A glutamate sits on a helix of the heme NO-binding domain-containing protein from Kordiimonas, a negative charge among largely nonpolar neighbours. That helix and an adjoining loop form the site for a 72-residue helical minibinder. The structures and binding effects described here all come from computation, not experiment.

Target: MKGIVFTEFLSMVDEVFSPLVTEEIILACDLKTGGAYTSVGTYDYKELVALVVALSKRTETPVSQLVKAFGEYLFFALVKNFPEHIDTNQDIFSFLESIEDYIHIEVKKLYPDAQLPTIACEQPQNGTLLFDYKSRCPFADLAEGLITACAEHFKVAVSITREKVCETGTSATFMIQKMA

Starting binder: SREEVERRYEEHKRKLEEYARKIGMSLEDILEKAERDLDKMMEFLRKYFPEKKVKEFARHFNFYQSYEKYLQ

In silico complex, binder last:
Amino acid sequence: MKGIVFTEFLSMVDEVFSPLVTEEIILACDLKTGGAYTSVGTYDYKELVALVVALSKRTETPVSQLVKAFGEYLFFALVKNFPEHIDTNQDIFSFLESIEDYIHIEVKKLYPDAQLPTIACEQPQNGTLLFDYKSRCPFADLAEGLITACAEHFKVAVSITREKVCETGTSATFMIQKMA
Amino acid sequence: SREEVERRYEEHKRKLEEYARKIGMSLEDILEKAERDLDKMMEFLRKYFPEKKVKEFARHFNFYQSYEKYLQ
Repeated sequence: MKGIVFTEFLSMVDEVFSPLVTEEIILACDLKTGGAYTSVGTYDYKELVALVVALSKRTETPVSQLVKAFGEYLFFALVKNFPEHIDTNQDIFSFLESIEDYIHIEVKKLYPDAQLPTIACEQPQNGTLLFDYKSRCPFADLAEGLITACAEHFKVAVSITREKVCETGTSATFMIQKMA
Repeated sequence: SREEVERRYEEHKRKLEEYARKIGMSLEDILEKAERDLDKMMEFLRKYFPEKKVKEFARHFNFYQSYEKYLQ
């Protein structure tokens, strides 16, 4: 998992809660990194899981809610840092369909060792997208948060439901429907 | 609390001062270099410290910056 995911998570904790909470969750975890991440580094996703679990306990907030909120936060951080890949003249479904064949390819050019989810999309009918998410990491809730913020960015009201739920969170099929 | 944030800020500052002293730099110089490029600063510190201490520096620097921003 790329270090930017960790640095953005810790930034979210600073902003949403406080740096006291950030230090507390890092100290509560026995992390190999000690909580010191660089944006270009690659780290074990299990450290993020540990940090989220510690945050959940500290704030009495469900893990799924925190992970989804982080997905929403992370999307806007990506827009800010990489606007050329997310902005302009795209329909939300066209953008989501481009993730596997365009966005992931561009990310791999910049970060050849990036570990990215597998995305497959299908439009079974007008106004509906099936978004199939698969990853080694248990972050289906993160993907939902990213999609939610993506819809907000494109200013499109959508409903998002899961057609299939994986107990470990390593896969999900999201049904995304544009609303009137 | 703000008092606890100030206490933690000074603790991390003091730790960073220890690093600066051991390599013959001022706190201001080490902070300026770390703000410019933390990865480059960590690589420089690997010449003087074991990896564990270099990672501890990065943690202290990151918290120092987070607390400073909060106190502004």

The glutamate is the target's Glu23, initially met by the binder's Arg8, His12, Phe63 and Tyr67. Each mutant is compared with its parent, the best design so far. Substituted residues always belong to the binder.

What does Lys55→Arg/Glu68→Ala do? Both lie in helix 4, where Lys55 grazes the target's loop at Lys32, Thr33 and Ala36, and Glu68 has no steady partner.

Result: Computed binding goes up, and this mutant becomes the parent. Arg55 hydrogen-bonds to the target's Lys32 backbone and rests against Thr33, while Ala68 stays unengaged. Arginine's reach may help, though neither substitution is tested alone.

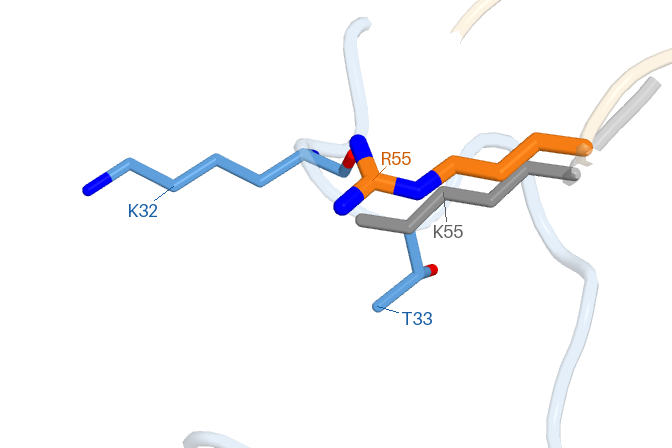
Lys55→Arg beside Lys32 and Thr33, with the old side chain gray, the new one orange and target residues blue. The close-ups each come from a single predicted structure, whose polar contacts are dashed; the text counts only contacts that most of the models share.

How does Arg8→Leu/Tyr70→Phe fare? Arg8, in helix 1, leans on the target's Leu20 and forms a salt bridge with Glu23. Tyr70, in helix 4, covers the target's Pro19.

Result: The mutant scores below the parent and is dropped. Its placement is too uncertain to read contacts from, but leucine cannot form a salt bridge, which is a plausible cost.

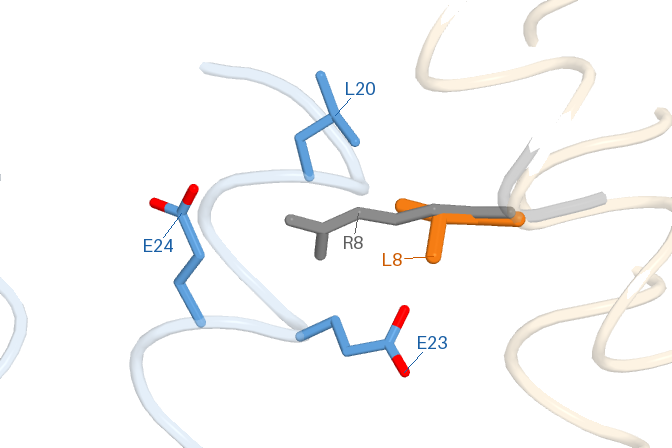
Arg8→Leu with the target's Leu20, Glu23 and Glu24.

What about Val5→Glu/Asp39→Leu? Val5, in helix 1, touches the target's Leu20, and Asp39, in helix 3, touches its Thr38.

Result: Predicted affinity decreases, so the parent stays. Both new side chains keep the same partners, leaving the decline unexplained by contacts.

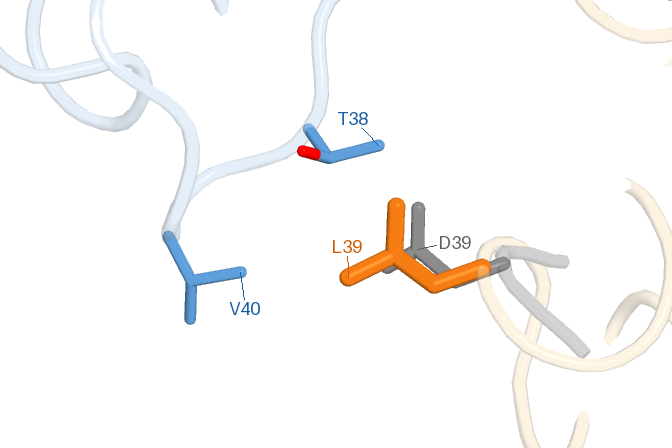
Asp39→Leu near the target's Thr38 and Val40.

What happens with Phe63→Leu alone? This helix 4 ring lies across the target's Thr22, Glu23 and Ile26.

Result: The mutant scores above the parent and replaces it. Leu63 touches Glu23, and the binder's Leu38 now reaches the target's Thr38. A compact aliphatic side chain may let the binder settle more comfortably than the rigid ring does.

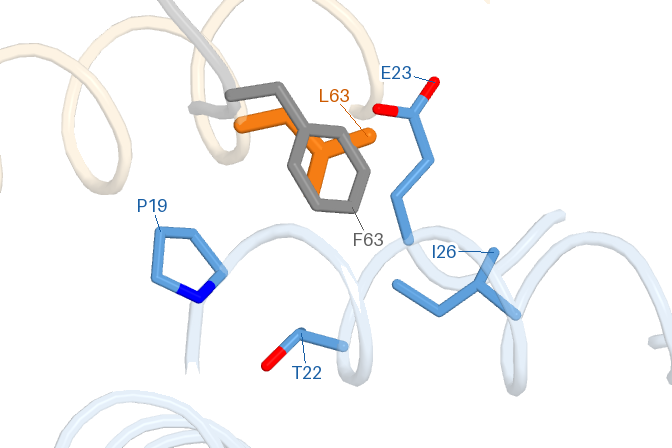
Phe63→Leu facing the target's Pro19, Thr22, Glu23 and Ile26.

How does Leu63→Met/Tyr67→Asn compare? Leu63 meets the target's Glu23. Tyr67, a helical turn away, hydrogen-bonds to that glutamate and lies against Pro19 and Leu20.

Result: Computed binding goes down sharply, and the mutant is discarded. Met63 spreads over Pro19, Thr22 and Glu23, but Asn67 only brushes Pro19. The binder's Arg59 gains a salt bridge to Glu23, while helix 3 loses contacts with the target's Thr38. Losing tyrosine's ring and hydroxyl is a likely cause, although methionine may contribute.

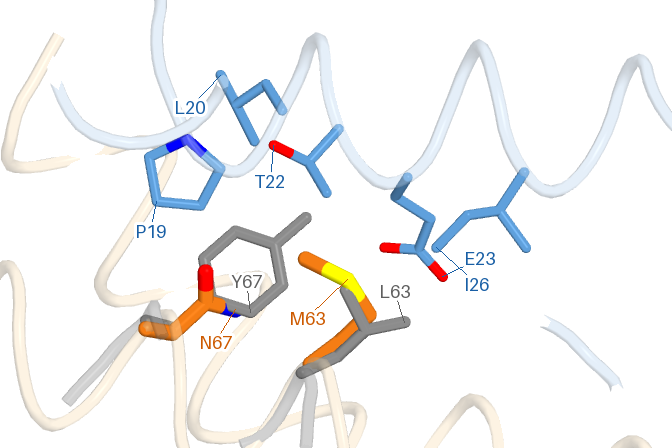
Leu63→Met/Tyr67→Asn along the target's Pro19, Leu20, Thr22, Glu23 and Ile26.

What comes of Ser66→Lys/Lys69→Tyr? In helix 4, Ser66 hydrogen-bonds to the target's Asp14, and Lys69 skims its Glu15.

Result: Predicted affinity decreases, and the parent is kept. Lys66 forms a salt bridge with Asp14 and touches Thr22, while Tyr69 finds no lasting partner. The binder's Leu38 and Asp39 lose their packing against the target's Thr38, so the longer side chain at 66 may gain locally at a cost elsewhere.

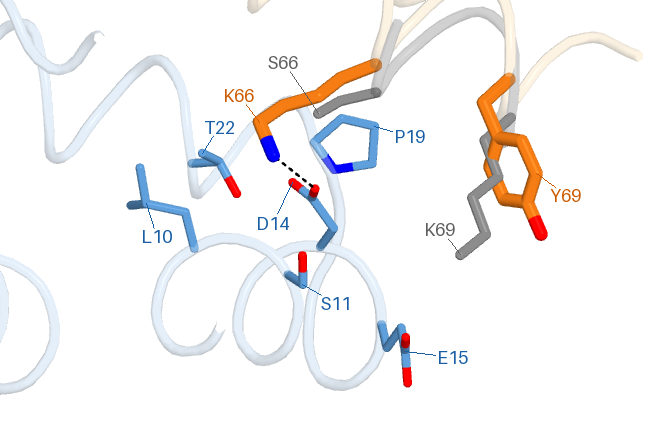
Ser66→Lys/Lys69→Tyr near target residues including Asp14, Glu15 and Thr22.

And Val5→Ser/Lys69→Tyr? Val5 rests on the target's Leu20, with Lys69 just within reach of its Glu15.

Result: This pair scores below the parent and is set aside. Ser5 scarcely reaches Leu20 and Tyr69 has no steady contact, though the binder's Ser66 and Tyr70 pick up the target's Pro19 and Ser18, respectively. Removing a positive charge near Glu15 could matter, but the contacts do not settle it.

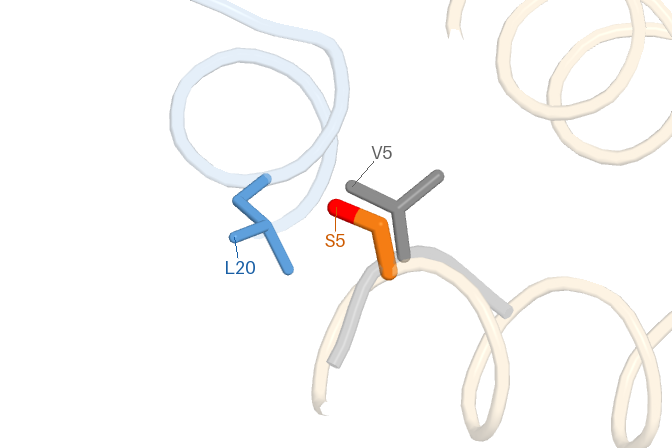
Val5→Ser beside the target's Leu20.

What does Leu38→Phe change? The binder's Leu38, in helix 3, sits against the target's Thr38.

Result: Computed binding goes down, so leucine stays. Phe38 touches both Ala36 and Thr38, but the neighbouring binder residue Asp39 loses its hydrogen bond to Thr38. The bulkier ring probably disturbs the fit along the loop.

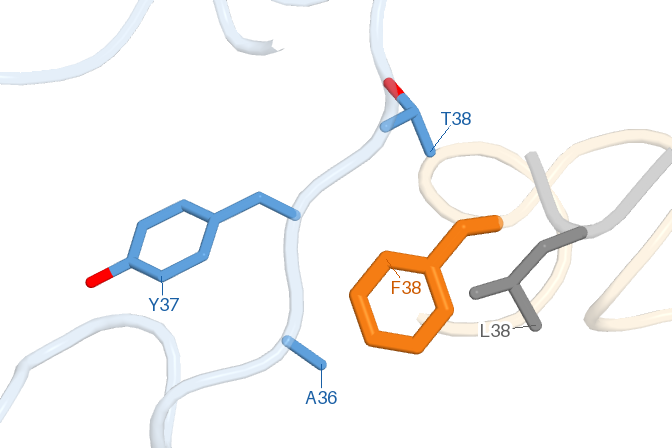
Leu38→Phe against the target's Ala36, Tyr37 and Thr38.

How does Val5→Ala/Phe44→Tyr perform? Val5 contacts the target's Leu20, while Phe44, in helix 3, has no regular contact with the target.

Result: Predicted affinity increases, and both substitutions carry forward. Ala5 only grazes Leu20, and Tyr44 remains unengaged. The binder's Tyr67 gains a hydrogen bond to the target's Pro19 backbone, and the Ser66 and Tyr70 contacts seen with Ser5 return. The benefit may be indirect. Because serine also withdrew from Leu20, that withdrawal alone does not explain either outcome.

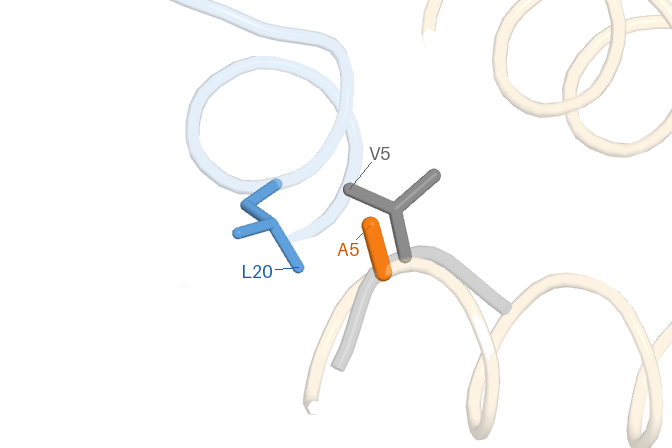
Val5→Ala next to the target's Leu20.

What follows from Leu63→Phe/Tyr67→Phe/Lys69→Tyr? Leu63 touches the target's Glu23, and Lys69 brushes Glu15. Tyr67 covers Pro19 and Leu20 while hydrogen-bonding to Glu23 and the Pro19 backbone.

Result: The mutant scores far below the parent and goes no further. Phe63 regains its original contacts, and Tyr69 has no steady partner. Phe67 keeps the nonpolar contacts but loses the hydrogen bonds. That suggests the hydroxyl matters, though the other substitutions have each appeared in lower-scoring designs.

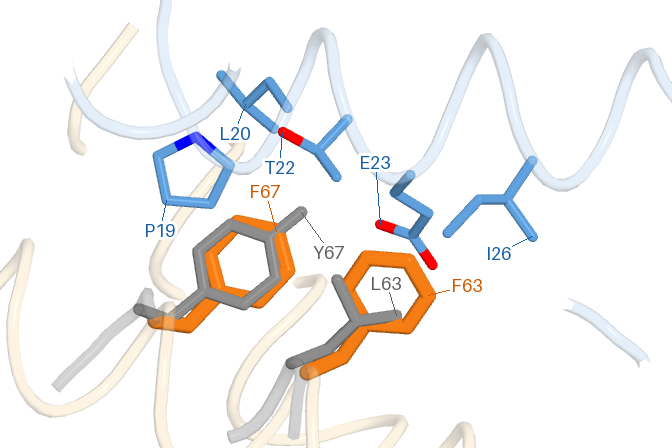
Tyr67→Phe and Leu63→Phe with the target's Pro19, Leu20, Thr22, Glu23 and Ile26.

Where does Ser1→Leu/Arg8→Ser/Arg55→Ala lead? Ser1, at the binder's tip, skims the target's Leu20. Arg8 pairs with Glu23, and Arg55 holds the Lys32 backbone and touches Thr33.

Result: Computed binding goes down, leaving the parent in place. Leu1 settles against Leu20, but Ser8 and Ala55 make only glancing contacts, and the binder's Tyr67 loses its bond to the Pro19 backbone. The added nonpolar contact apparently cannot repay the lost polar ones.

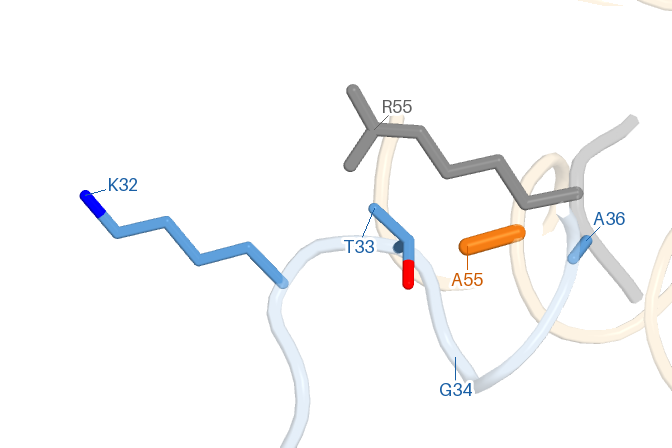
Arg55→Ala beside the target's Lys32, Thr33, Gly34 and Ala36.

What is the effect of Arg8→Gln/Tyr67→Asn? Both original side chains engage the target's Glu23, and Tyr67 also holds Pro19 and Leu20.

Result: Predicted affinity decreases steeply, and the mutant is rejected. No reliable binding arrangement emerges. Amides can hydrogen-bond, but they offer neither arginine's charge nor tyrosine's broad ring, which may explain the drop.

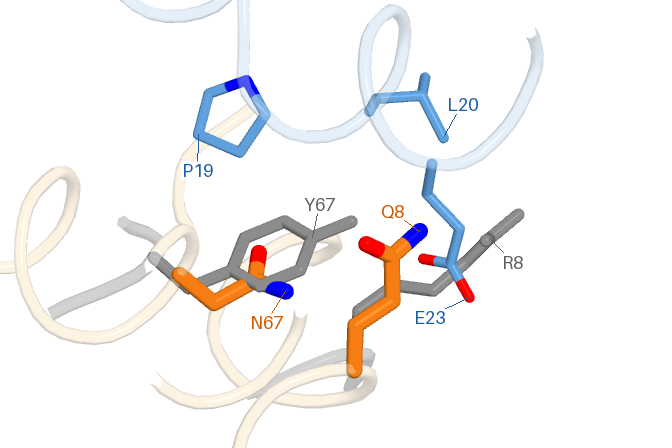
Tyr67→Asn and Arg8→Gln around the target's Pro19, Leu20 and Glu23.

How about Arg8→Leu/Ser66→Arg? Arg8 makes its salt bridge to the target's Glu23, while Ser66 hydrogen-bonds to Asp14 and touches Pro19.

Result: This mutant falls far below the parent in predicted affinity and is dropped. Leu8 hardly reaches Leu20 or Glu23. Arg66 pairs with Asp14 and touches Leu10, but the binder shifts, and its Asp39 and Arg55 lose contacts with the target's loop. Like lysine, arginine may be too long at 66, although the missing Arg8 bridge confounds the comparison.

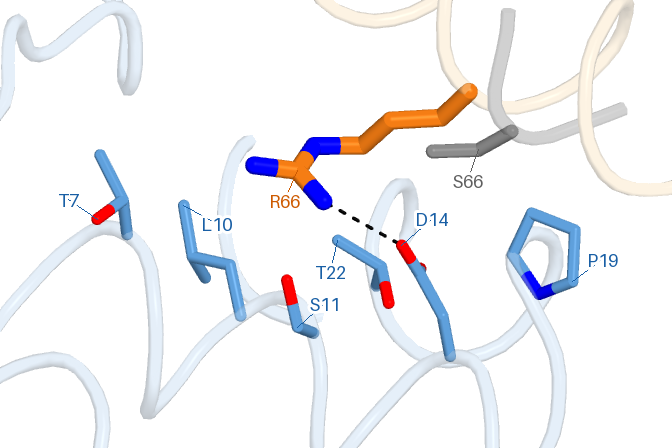
Ser66→Arg among target residues including Leu10, Asp14 and Pro19.

What does Asp39→Glu/Met42→Arg/Asn62→Thr do? In helix 3, Asp39 hydrogen-bonds to the target's Thr38 and touches Val40, while Met42 grazes Thr38. Asn62, in helix 4, brushes the target's Tyr37.

Result: Computed binding goes up, making this the new parent. Glu39 hydrogen-bonds to the target's Tyr43, Arg42 bonds to the backbone of Thr33 and Ala36, and Thr62 nestles against Gly35 and Ala36. The binder's Arg55 moves its packing from Thr33 to Lys32. Arginine suits a loop's exposed carbonyls, but the credit belongs to the set.

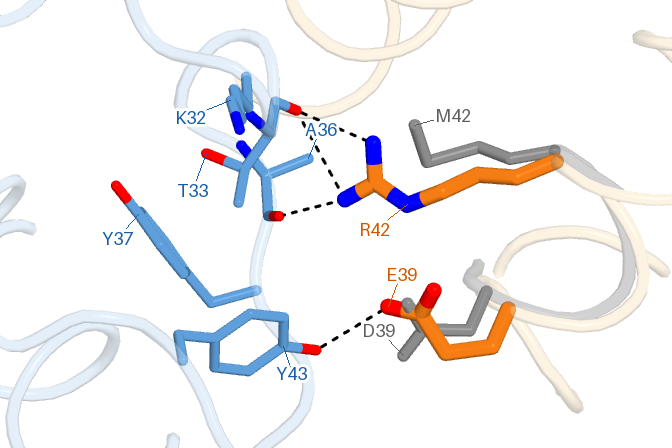
Met42→Arg and Asp39→Glu near the target's Thr33, Ala36 and Tyr43, with the old binder laid onto the new pose.

How does Arg59→Leu/Tyr67→Ser fare? Arg59, in helix 4, lies along the target's Ile26 and Leu27, and Tyr67 spans Pro19, Leu20 and Glu23.

Result: The mutant scores far below the parent, which is retained. The model cannot place it with confidence. Leucine looks reasonable for that nonpolar patch, so suspicion falls on losing tyrosine, though neither change is isolated.

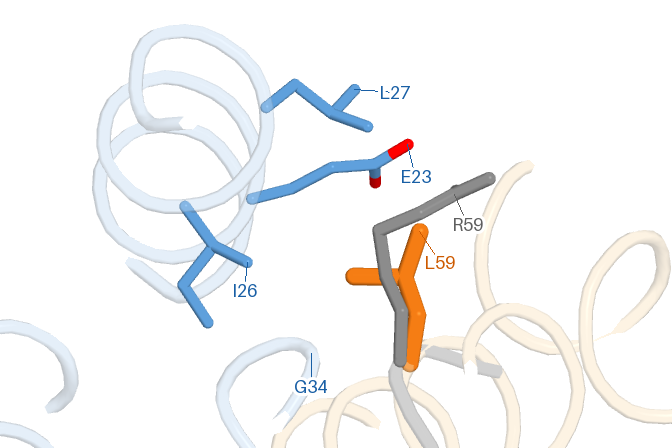
Arg59→Leu near the target's Glu23, Ile26, Leu27 and Gly34.

What happens with Glu39→Asp/Arg42→Lys/Thr62→Asn? Glu39 bonds to the target's Tyr43, Arg42 to the Thr33 and Ala36 backbone, and Thr62 touches Gly35 and Ala36.

Result: Predicted affinity decreases greatly, so the parent stands. Asp39 and Asn62 only skim the loop, Lys42 has no stable partner, and the binder's Leu38 loses its loop contacts. Every charge is preserved, which suggests that reach and hydrogen-bond geometry matter here.

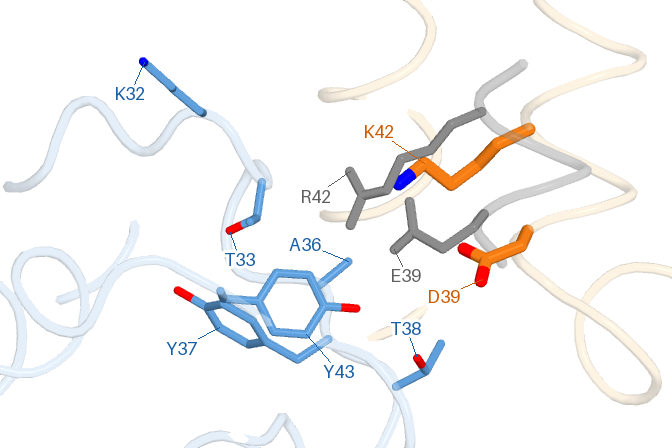
Arg42→Lys and Glu39→Asp near target residues including Thr33, Ala36, Thr38 and Tyr43.

The best design overall carries Val5→Ala/Asp39→Glu/Met42→Arg/Phe44→Tyr/Lys55→Arg/Asn62→Thr/Phe63→Leu/Glu68→Ala. It scores far above the start, with a confidently predicted interface.

Final binder: SREEAERRYEEHKRKLEEYARKIGMSLEDILEKAERDLEKMREYLRKYFPEKKVREFARHFTLYQSYAKYLQ

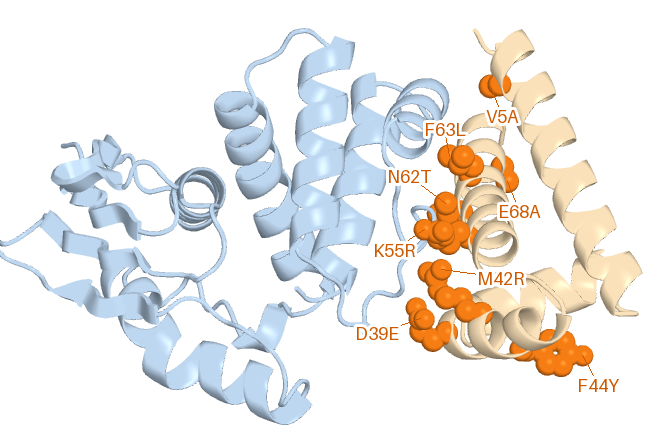
The whole final complex, with the target pale blue, the binder pale orange and side chains that differ from the start as orange spheres.

Around the target's Glu23, the predictions favor a positively charged Arg8, a hydrogen-bonding His12 (never varied), and Tyr67, which combines a ring for Pro19 and Leu20 with a hydroxyl. Every mutant replacing Arg8 scores lower, and every one replacing Tyr67 scores far lower, though always alongside other substitutions. The binder's Arg59 and Tyr70 complete the cover of this helix.

Along the target's loop, the predictions favor Arg42 for backbone hydrogen bonds, Arg55 beside Lys32, Glu39 long enough to reach Tyr43, and a compact Thr62. Binder positions 38 and 63 prefer leucine to phenylalanine, the only preferences tested singly, and a small polar Ser66 appears to suit the target's Asp14. The computed results argue against long basic side chains at 66, tyrosine at 69, and assuming that a residue of the same charge will do the same job.